Researcher: The target is a DUF2922 domain-containing protein from Bacillales.

Target sequence: MAKTLEIQFLTENGKTASLTVDSPKEPIDTAAVKQAMEELIAADIFAGPSGKLVSVKGARVIDRNVTDYELV

Starting nanobody sequence: EVQLVESGGRLVRTGGSLRLSCAASGRTDSITIFGWFRQAPGKEREVVAAILSSYDMEWHADFVKGRFTISRDNAKNTVYLQMNSLKPEDTAVYYCAAYRASYPHHSSTYWGQGTQVTVSS

Structure prediction before any mutation:
Amino acid sequence: MAKTLEIQFLTENGKTASLTVDSPKEPIDTAAVKQAMEELIAADIFAGPSGKLVSVKGARVIDRNVTDYELV
Amino acid sequence: EVQLVESGGRLVRTGGSLRLSCAASGRTDSITIFGWFRQAPGKEREVVAAILSSYDMEWHADFVKGRFTISRDNAKNTVYLQMNSLKPEDTAVYYCAAYRASYPHHSSTYWGQGTQVTVSS
């Protein structure tokens, strides 16, 4: 599957941090995704230059489709 | 009281492949996140990949996308990192980490001692 789940967090510095998950389990169970995000916040293992993760911002699925055109 | 033992790190040539193992023992029944991290000399530790058992979600950092794959064998209580197309920049000590959430408030992160991966040209 070519789909990507992007999970987005607010950081302690007021910025957005995102993590991406390739080939997410479908159908997307939004309650389970939110729970996993809250566990990631509690684990405090994903700290970046914007500080630690403090809250859930959102999640989205990115489904990339490509159509190639031959220009002859 | 979760013990993590990494293995499989060694010297490999550029373009080679290597599989790391992380055997978990102790009170692993509530582990919700397993992760692989790495730290090269003089650099900050960085997350490489993680697997979230509460949702069976596999995640990989962009700098290893398409080259590294995290996986889990529940019967052996072991997490793997398959590393392909290795580059000298992948040279680092690789650490396994586990996160256990204890309801309602307590959580713990456990680390292994690390396994050295060296990629030569």

Modeller: Nothing here is measured in a lab: the structures are predicted, and each effect is judged by a computed score for the interface.

Researcher: Numbering straight along each chain, the first nanobody replacement is S54R, in CDR2. What does it do?

Modeller: Ser54 has no assignable contacts, because the starting design has no reliable placement on the target. The variant ranks higher and becomes the incumbent. Arg54 forms a salt bridge with the target's helical Glu39, so a long, positive side chain probably supplies an anchor that serine cannot.

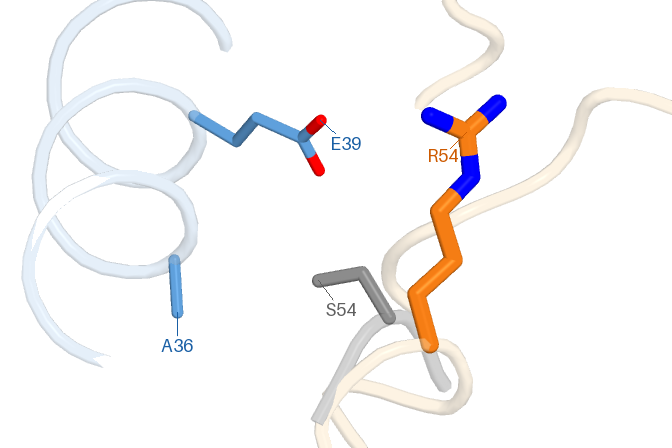
S54R is shown with the old side chain in gray, the new one in orange, and target Ala36 and Glu39 in blue. Here and below, any dashes link polar atoms that lie close in one sampled model; the text follows the consensus of the predictions, so the two can differ.

Researcher: What about W59R, also in CDR2?

Modeller: Trp59 rests against target Leu19, Thr20 and Phe46. This variant scores below the incumbent and is dropped. It has no dependable docking, plausibly because a charged group is a poor substitute for a broad ring on a largely hydrophobic patch.

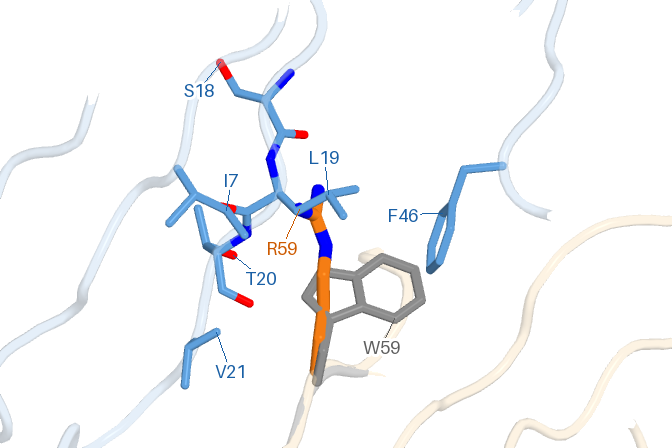
W59R is overlaid on the earlier design's pose, near target Leu19, Thr20 and Phe46.

Researcher: And R54T, Y55H, D56N and Y99N together?

Modeller: Arg54 pairs with target Glu39, and Asp56 with target Lys25. Tyr55 lies along target Ala32, Gln35, Ala36 and Glu39, hydrogen bonding to the last, while Tyr99 in CDR3 meets target Ala42 and Ala43. The combination is inferior by the score, and its position is uncertain. Removing both salt bridges may contribute, though no single replacement can be blamed.

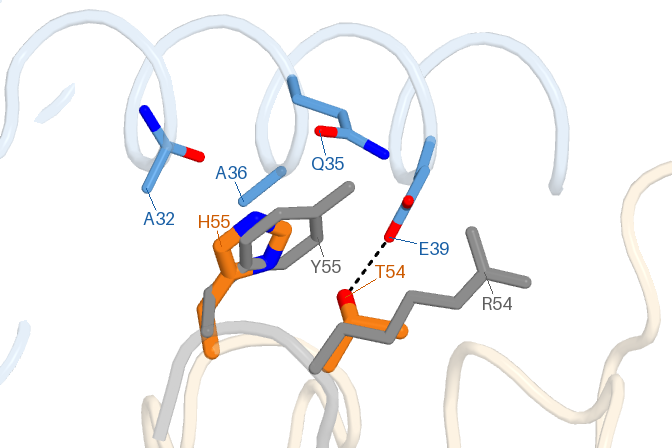
Y55H and R54T appear with target Ala32, Gln35, Ala36 and Glu39.

Researcher: How does E58V fare?

Modeller: Glu58 in CDR2 only grazes target Val21. The variant ranks about level, so the incumbent stays. Valine makes the same marginal contact, suggesting that the charge matters little here.

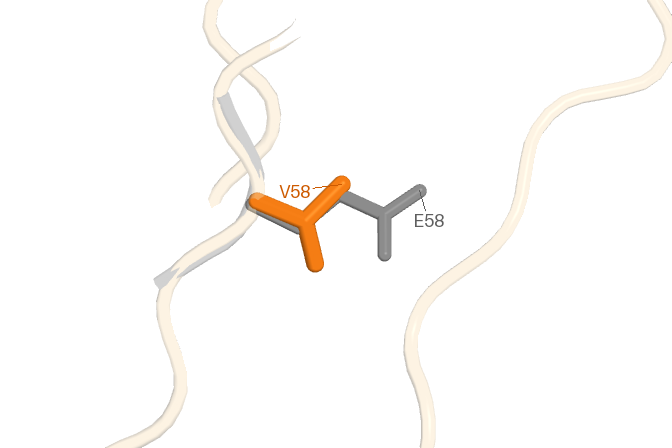
E58V is shown with no target residue near enough to draw.

Researcher: Next come L52M, R54M, Y55F and Y99R.

Modeller: Leu52 in CDR2 sits against target Ala36 and Leu40, on the helix that the nanobody's Arg54, Tyr55 and Tyr99 also touch. The result is expected to be a weaker binder, and no clear binding mode emerges. Met54 and Phe55 cannot reproduce the polar bonds to target Glu39, which is one possible cause among several.

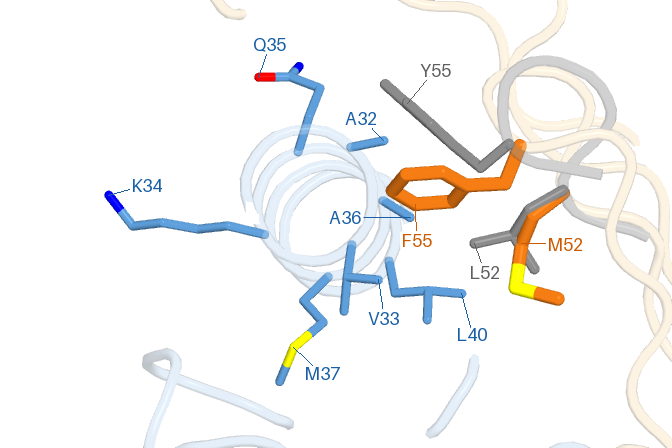
Y55F and L52M are overlaid on the earlier design's pose, near target Ala32, Gln35, Ala36 and Leu40.

Researcher: What happens with T109S in CDR3?

Modeller: Thr109 hydrogen bonds to the backbone of target Ala43. The score hardly moves, and the incumbent is kept. Ser109 has no stable contact, but Ser107 gains a hydrogen bond to the backbone of target Ala42, Ala101 meets target Glu39, and Tyr99 trades target Ala42 for Ile45. These adjustments may offset the loss.

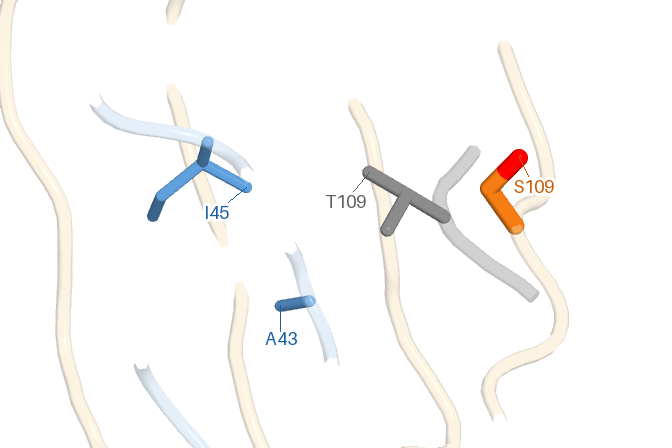
T109S appears with target Ala43 and Ile45.

Researcher: And M57W in CDR2?

Modeller: Met57 touches target Val21. The two designs rank about equally, so methionine stays. Tryptophan reaches target Leu5, Ile7, Val21, Val33 and Ala36, but Thr32 loses its packing against target Glu39, as does Leu52 against target Ala36. The larger ring seems to gain contact at the expense of other nanobody residues.

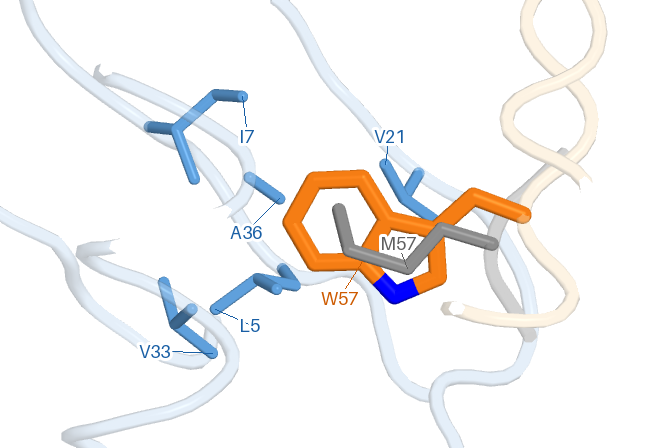
M57W is shown among target Leu5, Ile7, Val21, Val33 and Ala36.

Researcher: What of I33N, R54N, Y55I and T109I?

Modeller: Ile33 in CDR1 leans on target Glu39 and Leu40. Arg54 and Tyr55 bond to that glutamate, and Thr109 to the backbone of target Ala43. This variant ranks lower and cannot be placed with confidence. Losing the salt bridge or making position 33 polar could explain it, but the individual effects are hidden.

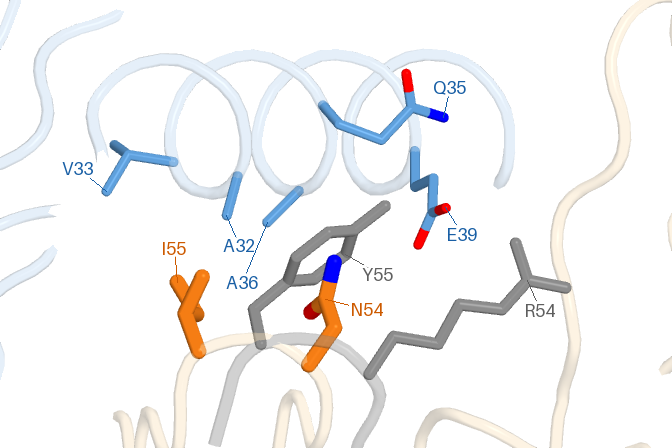
Y55I and R54N appear with target Ala32, Val33, Gln35, Ala36 and Glu39.

Researcher: Then I33F, R54E, Y55W and D56R?

Modeller: Ile33, Arg54 and Tyr55 gather around target Glu39, while Asp56 pairs with target Lys25. The variant scores below the incumbent, with no trustworthy pose. In the earlier arrangement, both charge reversals would bring like charges together, and the bigger rings might crowd the helix.

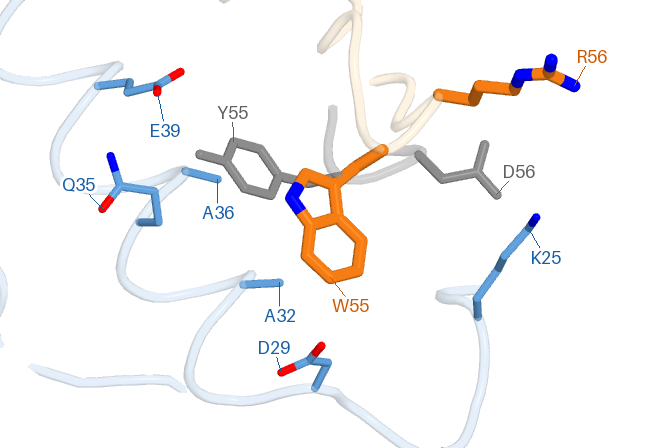
Y55W and D56R are overlaid on the earlier design's pose, near target Lys25, Ala32, Gln35 and Glu39.

Researcher: How about I33L, L52T, Y55F and D56Y?

Modeller: Ile33 and Leu52 share target Leu40, Tyr55 lines the helix, and Asp56 meets target Lys25. By the score, this set is inferior, and its docking is unresolved. Arg54 is still present, so it apparently cannot hold the interface regardless of its neighbours.

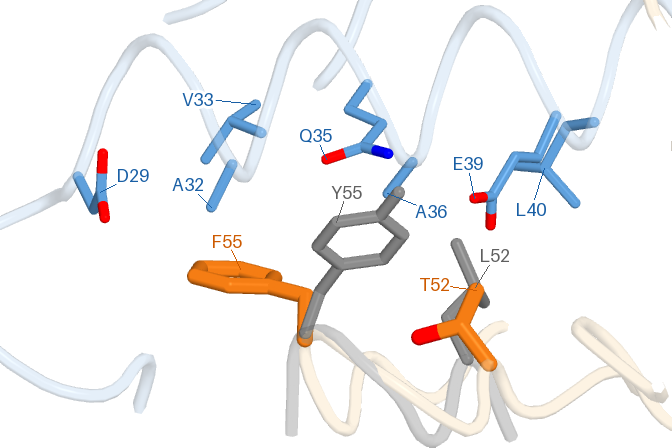
Y55F and L52T are shown with target Ala32, Ala36, Glu39 and Leu40.

Researcher: What does D56S do alone?

Modeller: Asp56 lies against target Lys25 and forms a salt bridge with it. The ranking is essentially unchanged, and the incumbent remains. Serine makes no lasting contact, so that bridge looks dispensable, perhaps because water competes for the charges.

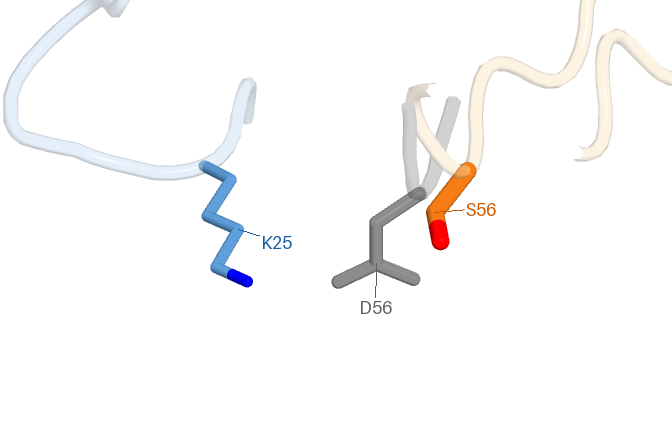
D56S appears with target Lys25.

Researcher: And E58L?

Modeller: Glu58 just brushes target Val21. The variant scores about the same and is not adopted. Leucine brushes it too, so added hydrophobic bulk seems to find nothing to fill.

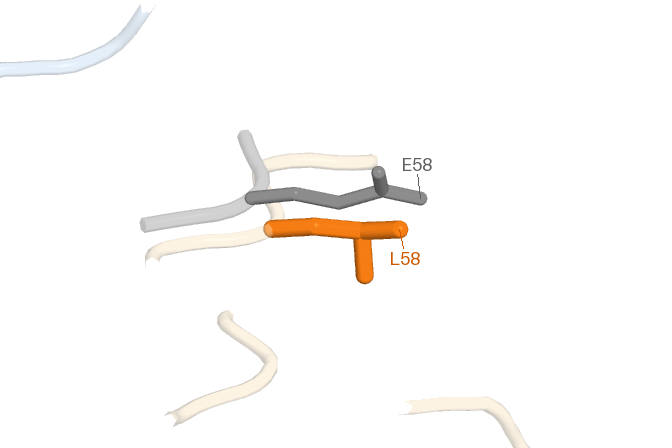
E58L is shown with no target residue within drawing range.

Researcher: What about Y55I by itself?

Modeller: Tyr55 covers target Ala32, Gln35, Ala36 and Glu39, with a hydrogen bond to the glutamate. This variant ranks far higher and is the new incumbent. Ile55 nestles against target Ala32, Val33 and Ala36. Arg54 adds packing and a hydrogen bond with target Gln35, and Met57 reaches target Leu5, though Leu52 leaves target Ala36. A compact, branched side chain probably fits this nonpolar patch better and gives Arg54 room. The earlier set containing Y55I evidently masked its benefit.

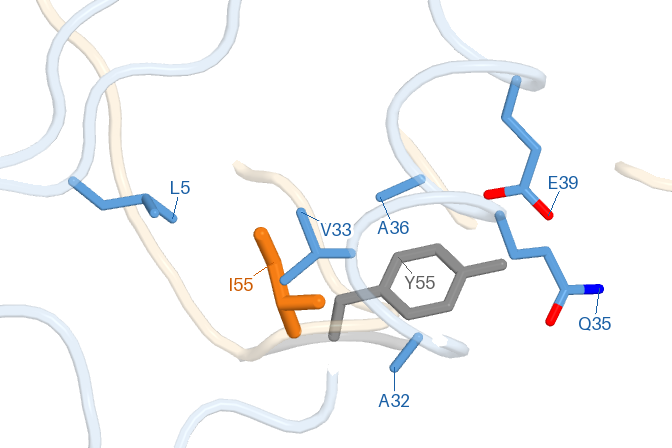
Y55I appears with target Leu5, Ala32, Val33, Gln35, Ala36 and Glu39.

Researcher: Next are L52I, M57G, Y99F and H105R.

Modeller: Leu52 touches target Leu40; Met57, target Leu5, Val21 and Pro24; and Tyr99, target Glu39, Ala42 and Ala43. His105 in CDR3 has no consistent partner. The variant is superior by the score, and all four replacements are carried forward.

The pose shifts. Ile52 meets target Val21 and Leu40, Gly57 skims target Val21 through Pro24, and Phe99 rests on target Ala43 and Ile45, while Arg105 finds no regular partner. Arg54 gains target Ala32 and Ala36, and Ile55 forms a backbone-to-backbone hydrogen bond with target Lys25. Asp56 loses its salt bridge, and target Glu39 loses a hydrogen bond from Thr32 and packing from Ile33. Glycine may let CDR2 settle closer, but the credit belongs to the group.

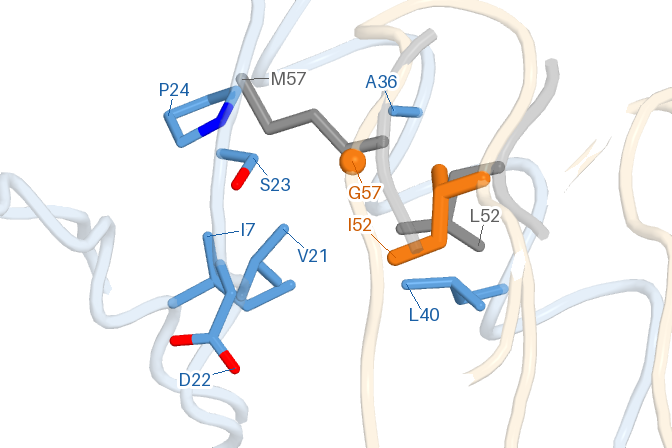
M57G and L52I are shown with target Val21, Asp22, Ser23, Pro24 and Leu40.

Researcher: How do T32K, I52V, E58A and H106V compare?

Modeller: Thr32 in CDR1 touches target Glu39, and Ile52 spans target Val21 and Leu40. Glu58 pairs backbones with target Asp22, and His106 in CDR3 scarcely reaches target Ala42. The variant ranks lower and is set aside. Lys32 and Ala58 retain their predecessors' contacts, Val52 swaps target Val21 for Ala36, and Val106 meets target Ala42 and Ala43. These contacts do not clearly explain the drop.

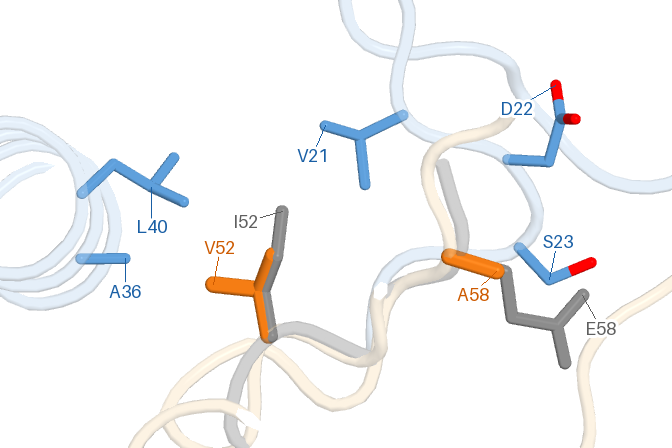
I52V and E58A appear with target Val21, Asp22, Ala36 and Leu40.

Researcher: What about R54Q?

Modeller: Arg54 stretches across target Ala32, Gln35, Ala36 and Glu39, with a hydrogen bond to Gln35 and a salt bridge to Glu39. The variant is expected to be a much weaker binder, so arginine stays. Glutamine touches target Gln35 and Ala36 and hydrogen bonds to target Glu39 and the Ala36 backbone, while Ile52 loses target Val21. Neutral hydrogen bonds apparently cannot replace arginine's charge and reach.

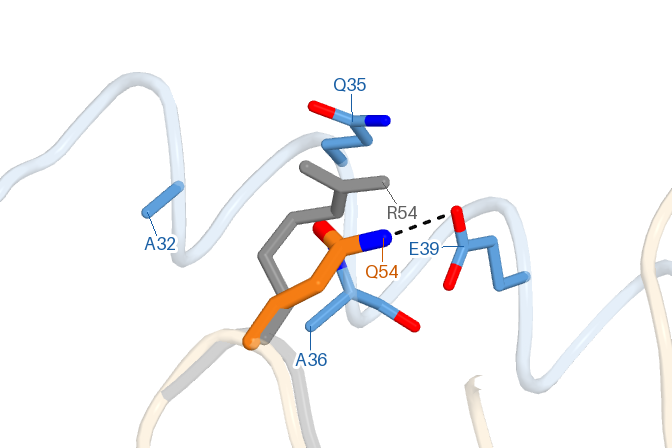
R54Q is shown with target Ala32, Gln35, Ala36 and Glu39.

Researcher: And E58A alone?

Modeller: Glu58 hydrogen bonds through its backbone to that of target Asp22. The variant roughly ties with the incumbent, which is retained. Alanine preserves the bond, as expected for an interaction that needs no side chain.

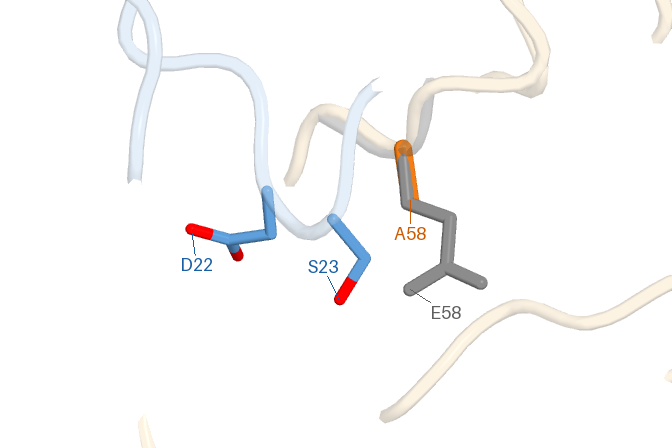
E58A appears with target Asp22 and Ser23.

Researcher: Which design is best overall?

Modeller: The one carrying L52I, S54R, Y55I, M57G, Y99F and H105R. It scores far above the start, and its interface is predicted with moderate confidence.

Its sequence is: EVQLVESGGRLVRTGGSLRLSCAASGRTDSITIFGWFRQAPGKEREVVAAIISRIDGEWHADFVKGRFTISRDNAKNTVYLQMNSLKPEDTAVYYCAAFRASYPRHSSTYWGQGTQVTVSS

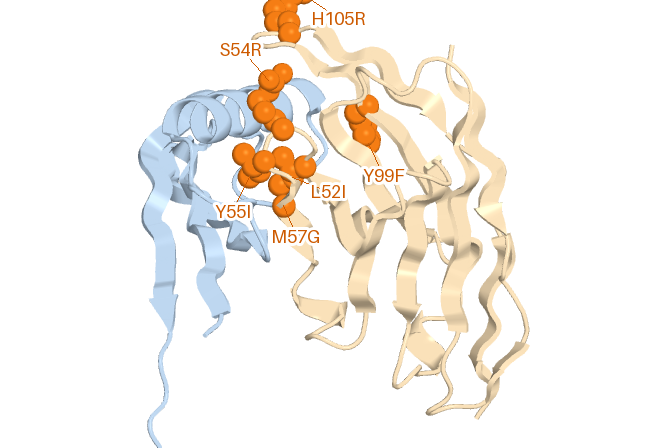
The final complex has the target in pale blue, the nanobody in pale orange, and side chains that differ from the start as orange spheres.

Researcher: What does this target want from a binder?

Modeller: The predictions favor a CDR2 fitted to the target's helix. The clearest preferences are a long, positive arginine at 54, reaching target Glu39 and Gln35, and a compact, hydrophobic isoleucine at 55, against target Ala32, Val33 and Ala36. They also favor keeping aromatic Trp59 on target Leu19 and Phe46.

Nonpolar contacts surround that core: Ile33 and Ile52 on target Leu40, Phe99 and framework Phe37 on target Ile45, and framework Val47 on target Phe46. The nanobody's Ala101 and Tyr103 cover more of the helix. These are not tested singly, and Ile52, Gly57 and Phe99 are supported only as a group with Arg105.

Nanobody positions 56, 58 and 109 tolerate the single replacements tried, and extra bulk at 57 brings no gain. The predictions argue against neutralizing Arg54, putting arginine at 59, or replacing several of the helix-facing residues at 33, 52, 54 and 55 at once.